The target is barrier-to-autointegration factor.

Target sequence: MTTSQKHRDFVAEPMGEKPVGSLAGIGEVLGKKLEERGFDKAYVVLGQFLVLKKDEDLFREWLKDTCGANAKQSRDCFGCLREWCDAFL

Starting antibody Fv, numbered sequentially along each chain (H: heavy, L: light): VH: QVQLVQSGAEVKKPGASVKVSCKASGYNFILSFINWMRQAPGQGLEWMGWIFPYNGVTTYADKFQGRVTFTLDTSISTAYMELSRLRSDDTAVYYCARLGIMDPGDLPLMGIWGQGTLVTVSS VL: DVVMTQSPLSLPVTLGQPASISCRSSQSPVNPRAERNRHWYLQKPGQSPQLLIYLLSNRASGVPDRFSGSGSGTDFTLKISRVEAEDVGVYYCMQGIDMLYTFGQGTKLEIK

This is the structural model for those sequences.
């Protein structure tokens, strides 16, 4: 499976206060929709990911429902957060 | 400077509860996990679980599930660990530690520990 | 559950000599990122644990360069190139897997 440069950049270091658009799969359009719902930082999305116990199906469905992510976008975002958690949590 | 300061030593009887506080300073409290560990006299370190102050999500180690509760008072940057139904083998030094995942400077992960709180459980 | 096995548990060392402590996880890492979620702590007598090595091989701030960490797969190692008197204490390995943390049993380093 090939990861994007955006994915590799995100998982290389603690996320800090990086914007939600730093997550793989979350471009400007999805990022704006997430921001409108109060999910403006990557750590806010991490918080939701943890509420859902890192469950892939639940997280990807939540992302689709919240910002309209398609299958590729939600898979990429899930994988990015999971790998980040593997490294730092 | 980043610092965790814990409440003072406690002496408890079997069956009681204890609540240890951990006050954080020098960083944005809601952006790092707080972990709890304990160390019985002469024994090794034992992880008890963590809490994410941002939204209060917790994980407890299986051994403590059902007896331990982590809570927060974010207005004073303080985390709490409450252990109930105490037994004599709960006698230990209890530590909080920051899991610095949100911009911890030079001390990432669990690089900042509180000073420890001795809890003695005896009749 | 994950078991972390430290070796040796007691380590008497002559001043100035090298020391090596190993840790083995009962669970293989699922990817290279998870492999790095391994750390070393020193607890000096009467003190809180202090971070020595994080993410397998990075020295924490203020840790002398005589300390180094390495590893792969289920095994990781802490090395001290020349033991000094201030290195006395108990060394713990620690691993994070799926947000669950496990400490090794500890290695007591003493000057003989």
């Amino acid at each position: 499976m090939t990861t994007s440069q955006k994915h590799r950049d995100f998982v290389a270091e603690p996320m800090g206060e990086k914007p939600v658009g730093s997550l793989a799969g979350i471009g400007e359009v999805l990022g704006k929709k997430l921001e409108e719902r109060g999910f403006d930082k990557a750590y806010v999305v991490l918080g939701q990911f943890l509420v859902l116990k890192k469950d892939e199906d639940l997280f990807r469905e939540w992302l689709k429902d919240t910002c309209g992510a398609n299958a590729k976008q939600s898979r990429d975002c899930f994988g990015c957060l999971r790998e980040w958690c593997d490294a730092f949590l | 400077q980043v610092q965790l300061v814990q409440s003072g030593a406690e002496v408890k009887k079997p069956g009681a509860s204890v609540k240890v506080s951990c006050k954080a300073s020098g960083y944005n409290f809601i952006l790092s996990f707080i972990n709890w560990m304990r160390q019985a006299p002469g024994q090794g370190l034992e992880w008890m679980g963590w809490i994410f102050p941002y939204n209060g999500v917790t994980t407890y180690a299986d051994k403590f599930q059902g007896r331990v509760t982590f809570t927060l008072d974010t207005s004073i940057s303080t985390a709490y660990m409450e252990l109930s139904r105490l037994r004599s083998d709960d006698t230990a030094v209890y530590y909080c530690a920051r899991l610095g995942i949100m911009d911890p400077g030079d001390l990432p992960l669990m690089g900042i520990w509180g000073q420890g709180t001795l809890v003695t459980v005896s009749s | 559950d994950v078991v972390m096995t430290q070796s040796p548990l007691s380590l008497p060392v002559t001043l100035g000599q090298p020391a090596s402590i190993s840790c083995r996880s009962s669970q293989s890492p699922v990817n290279p990122r998870a492999e790095r979620n391994r750390h070393w702590y020193l607890q000096k007598p009467g003190q809180s644990p202090q971070l020595l090595i994080y993410l397998l091989s990075n020295r924490a701030s203020g840790v002398p360069d005589r300390f180094s960490g390495s590893g792969s797969g289920t095994d990781f190692t802490l090395k001290i190139s020349r033991v000094e008197a201030e290195d006395v204490g108990v060394y713990y390995c620690m691993q994070g897997i799926d947000m669950l943390y496990t400490f090794g049993q500890g290695t007591k380093l003493e000057i003989k």

All structures and changes in binding described here are computed predictions, and none has been checked by experiment.

## Design 1

How does H:Phe52His, in CDR-H2, compare with the starting design?

It scores far below, so the start remains the incumbent. H:Phe52 rests against target Gly47, whereas histidine only grazes target Leu50. Glycine leaves the helix surface exposed, and a broad nonpolar ring probably covers it better than a smaller, polar one.

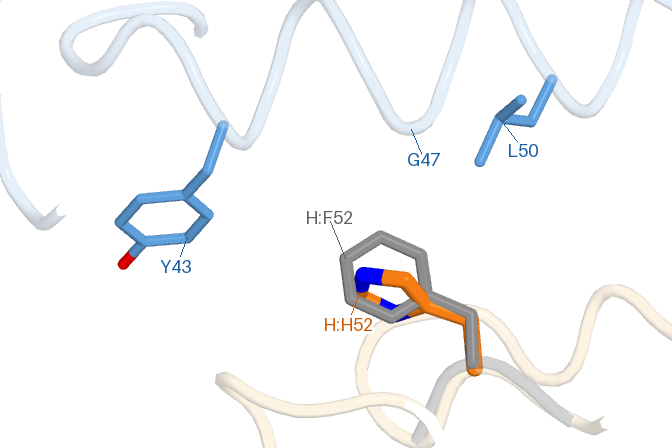
H:Phe52His near target Tyr43, Gly47 and Leu50, with the old side chain gray, the new one orange and target residues blue. In every panel, a dashed line is a polar contact in that particular model; some don't hold up in repeat predictions, and the text doesn't count them.

## Design 2

What happens when H:Met102Gly removes a CDR-H3 side chain?

Predicted binding is improved, and this design becomes the incumbent. Methionine lies against target Met15 and Tyr43, while glycine merely brushes target Pro14 and Gly16. Lost packing does not explain a gain, but glycine may let the loop settle closer to the target.

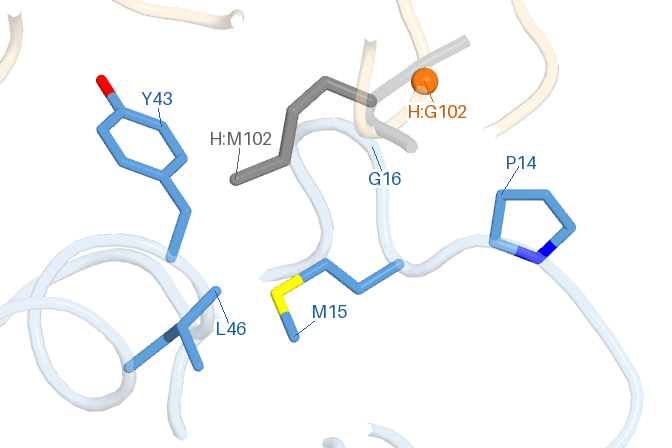
H:Met102Gly with target Pro14, Met15, Gly16 and Tyr43.

## Design 3

How does L:Arg33Tyr fare in CDR-L1?

The calculation favors it, and the mutation is carried forward. Tyrosine gives up arginine's salt bridge to target Glu83 but still packs against that residue, Val11 and Ala87. Elsewhere, L:Asn37 gains contact with target Ala87, and L:Leu55 with target Phe88. This partly nonpolar patch seems to suit a ring better than a charge.

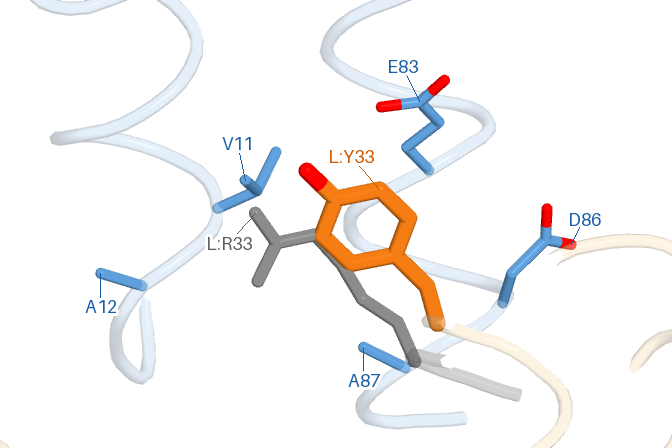
L:Arg33Tyr with target Val11, Glu83, Asp86 and Ala87.

## Design 4

What does H:Leu31His do in CDR-H1?

Predicted binding is weaker, so leucine stays. Both side chains lie against target Glu17 and Tyr43, and histidine adds hydrogen bonds to each. Those bonds may not repay the cost of stripping water from polar groups.

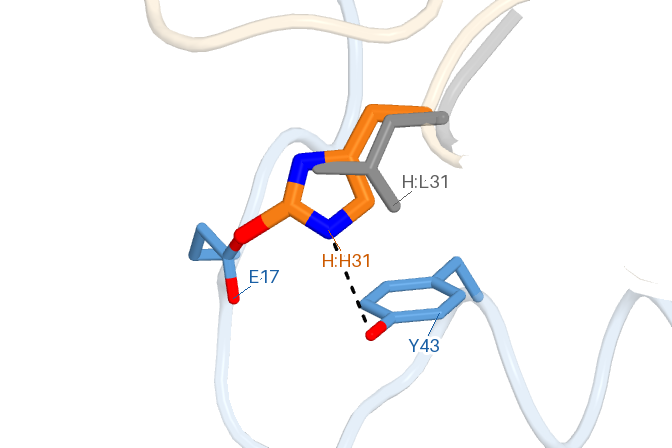
H:Leu31His beside target Glu17 and Tyr43.

## Design 5

Does H:Pro104Arg, in CDR-H3, change the prediction?

Predicted binding is essentially unchanged, and the incumbent stands. Proline has no lasting target contact, while arginine forms a salt bridge with target Glu13. Surface charge pairs compete with water, which may explain why this one adds so little.

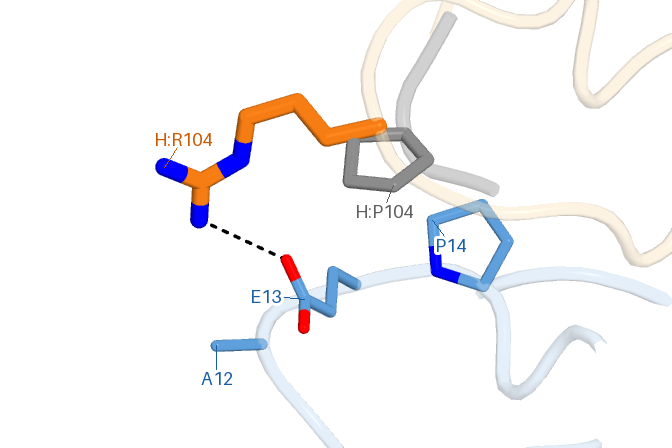
H:Pro104Arg with target Ala12, Glu13 and Pro14.

## Design 6

What follows when H:Gly102Ser adds a small side chain to CDR-H3?

The design is inferior by the score, and glycine is kept. Serine retains the faint contact with target Gly16 but loses the one with Pro14. Since methionine also trails glycine, the position probably benefits from minimal bulk or from glycine's backbone freedom.

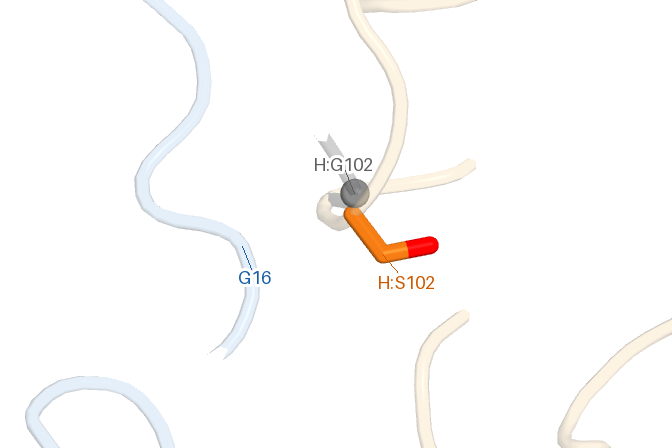
H:Gly102Ser beside target Gly16.

## Design 7

How does the neighboring mutation H:Asp103Trp fare?

It scores about level with the incumbent and is not adopted. Aspartate skims target Gly16, whereas tryptophan leans on target Pro14 and Phe88. H:Ile30 also picks up target Tyr43, and H:Tyr54 target Gly47. The contacts do not explain why this extra packing brings no advantage.

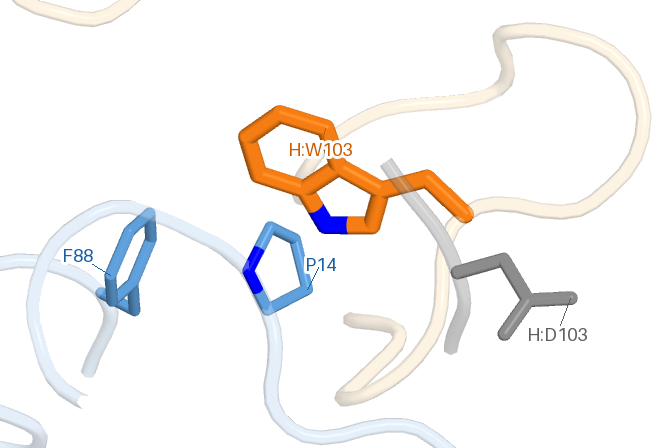
H:Asp103Trp with target Pro14 and Phe88, the old binder overlaid on the new pose.

## Design 8

What is the effect of H:Leu109Phe, further along CDR-H3?

Predicted binding is stronger, making this the incumbent. In the preceding incumbent, leucine has no stable hold on the target, but phenylalanine reaches target Phe88 and Leu89. That hydrophobic packing apparently outweighs the loss of contact between L:Asn37 and target Ala87, and between L:Leu55 and target Phe88.

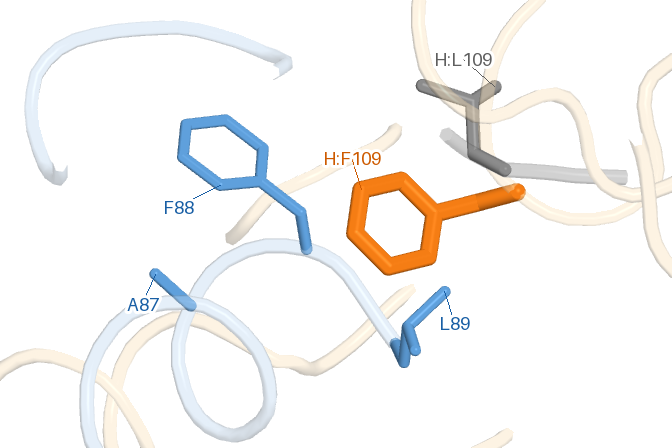
H:Leu109Phe with target Ala87, Phe88 and Leu89.

## Design 9

What happens when H:Phe52Arg puts a charge in CDR-H2?

The calculation strongly disfavors it, and phenylalanine remains. The incumbent's ring covers target Gly47 and Leu50. The arginine variant cannot be placed reliably, so its contacts are unknown, but a charge is plausibly a poor match for this nonpolar surface.

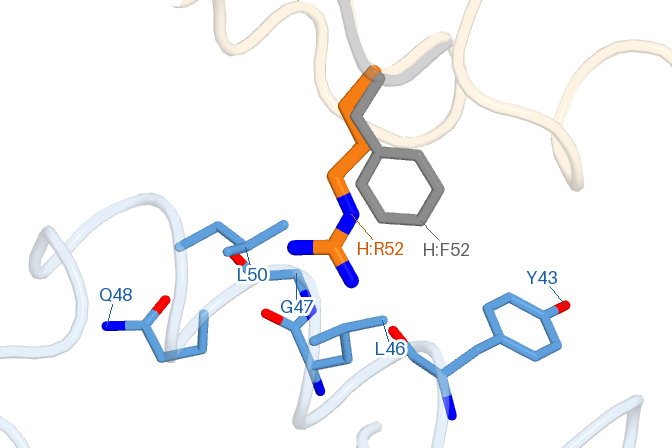
H:Phe52Arg overlaid on the earlier design's pose, with target Gly47 and Leu50.

## Design 10

How does H:Leu31Asp, in CDR-H1, compare with the incumbent?

It scores far below and is dropped. Aspartate still meets target Tyr43, but puts a negative charge near target Glu17, where leucine simply packs. Repulsion is the likely cause. H:Ile101 also loses target Tyr43, and new contacts from H:Asn55, H:Leu99 and L:Asn37 to target Gly47, Leu89 and Ala87, respectively, do not compensate.

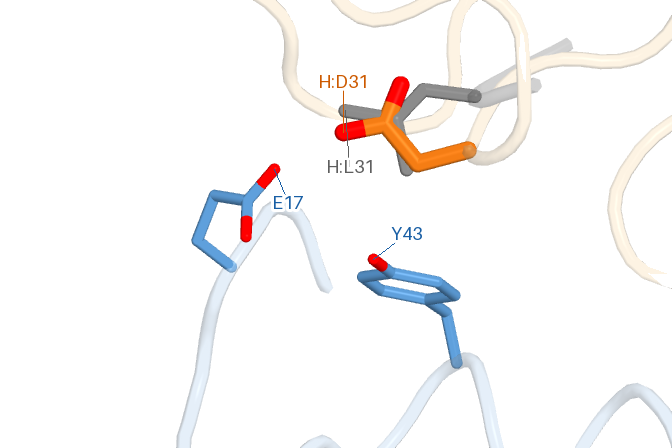
H:Leu31Asp beside target Glu17 and Tyr43.

## Design 11

What does H:Ile101Tyr do in CDR-H3?

Predicted binding is greatly reduced, so isoleucine stays. H:Ile101 nestles against target Tyr43 and Trp84, and its backbone hydrogen-bonds to the backbones of target Met15 and Gly16. Tyrosine keeps the packing and the Gly16 bond, but touches Met15 without bonding to it. Its bulk may disturb the pairing of the two backbones.

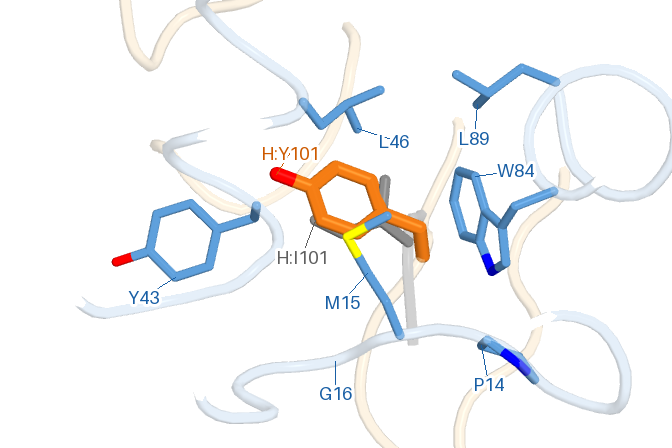
H:Ile101Tyr with target Met15, Gly16, Tyr43 and Trp84.

## Design 12

Where does H:Gly105Ser, in the same loop, rank?

It roughly ties with the incumbent, which is retained. Neither residue makes persistent contact with the target, which fits a neutral result. A new hydrogen bond from L:Asn37 to the backbone of target Leu89 brings no evident benefit.

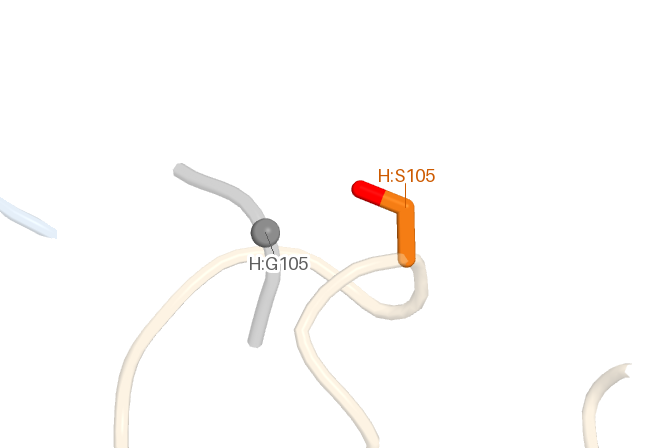
H:Gly105Ser, the old binder overlaid on the new pose, with no target residue near enough to draw.

## Design 13

How does H:Phe52Leu fare in CDR-H2?

It is inferior by the score and is set aside. Phenylalanine spans target Gly47 and Leu50, while leucine only just reaches Leu50. Taken with histidine and arginine, this suggests that the site rewards a side chain that is broad as well as nonpolar.

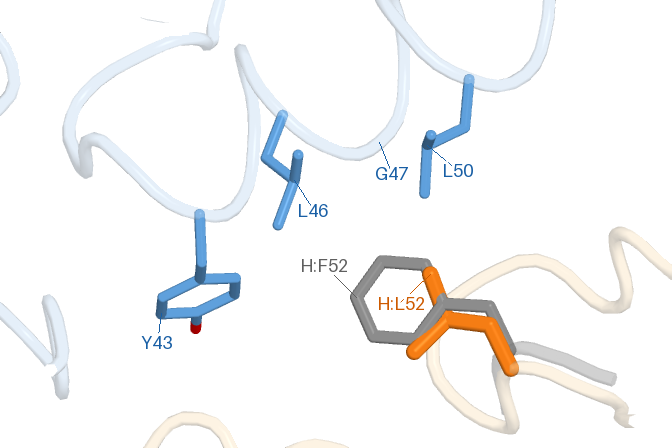
H:Phe52Leu with target Tyr43, Leu46, Gly47 and Leu50.

## Design 14

What follows from H:Phe109Asp in CDR-H3?

Predicted binding is reduced, and the incumbent holds. Aspartate loses the ring's contacts with target Phe88 and Leu89 and finds no steady partner. H:Pro108 now meets target Pro14 and Phe88, and L:Asn37 meets target Ala87, but these seem not to replace the ring.

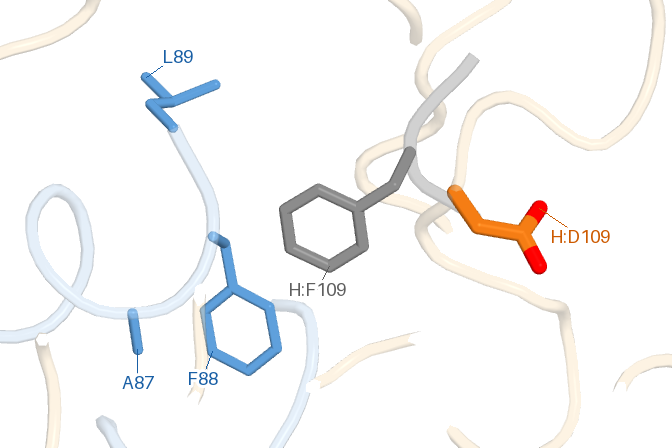
H:Phe109Asp with target Ala87, Phe88 and Leu89.

## Design 15

What is the effect of H:Ile101Pro in CDR-H3?

Predicted binding is much weaker, so isoleucine is kept. Proline preserves the backbone bond to target Gly16 and the contact with Trp84, but loses the bond to Met15 and the packing against Tyr43, and the pose shifts. Proline has no amide hydrogen to donate and restricts the backbone, either of which could contribute.

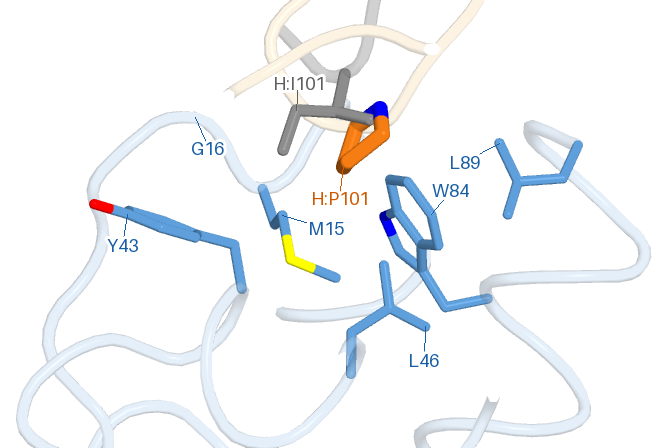
H:Ile101Pro with target Met15, Gly16, Tyr43 and Trp84.

## Design 16

How does H:Phe33Asn, in CDR-H1, compare?

It is heavily disfavored by the calculation and is not kept. H:Phe33 sits against target Leu50 and Leu89, whereas the variant yields no trustworthy binding arrangement. A small polar amide probably cannot stand in for a ring that bridges these leucines.

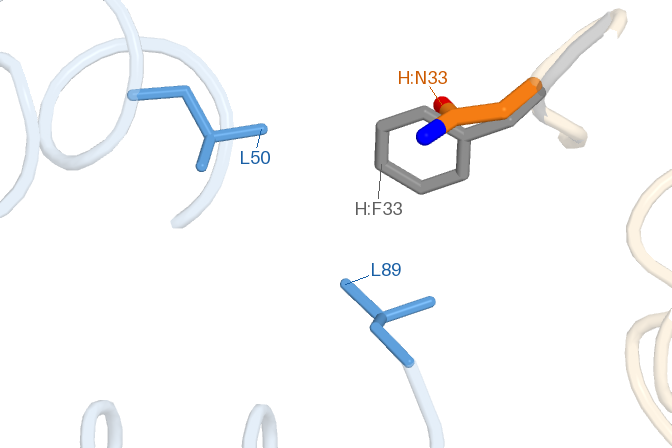
H:Phe33Asn overlaid on the earlier design's pose, with target Leu50 and Leu89.

## What the predictions favor

The best design combines H:Met102Gly + L:Arg33Tyr + H:Leu109Phe. It scores far above the start, and its interface is predicted with confidence.

Its sequence: VH: QVQLVQSGAEVKKPGASVKVSCKASGYNFILSFINWMRQAPGQGLEWMGWIFPYNGVTTYADKFQGRVTFTLDTSISTAYMELSRLRSDDTAVYYCARLGIGDPGDLPFMGIWGQGTLVTVSS VL: DVVMTQSPLSLPVTLGQPASISCRSSQSPVNPYAERNRHWYLQKPGQSPQLLIYLLSNRASGVPDRFSGSGSGTDFTLKISRVEAEDVGVYYCMQGIDMLYTFGQGTKLEIK

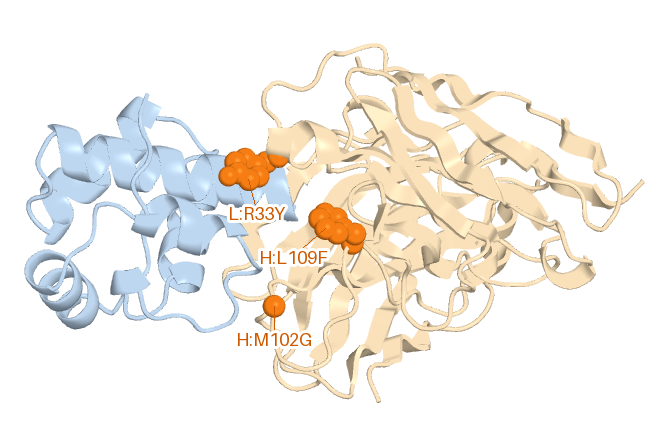
The whole final complex, with the target pale blue, the binder pale orange and side chains that differ from the start as orange spheres.

The predictions favor aromatic cover for the target's nonpolar patches: H:Phe33 on Leu50 and Leu89, H:Phe52 on Gly47 and Leu50, H:Phe109 on Phe88 and Leu89, and L:Tyr33 around Val11 and Ala87. Along the target loop from Pro14 to Glu17, they favor isoleucine at H:101 with its backbone hydrogen bonds intact, glycine at H:102 and nonpolar leucine at H:31. Other modelled contacts, including H:Tyr54 on target Tyr43 and the salt bridge from L:Asp98 to target Lys54, are untested by mutation.

The calculation argues against swapping the three phenylalanines for smaller or charged residues, placing an acid beside target Glu17, putting tyrosine or proline at H:101, and adding a side chain at H:102. The mutations tried at H:103 to H:105 make little predicted difference, even when they add contacts.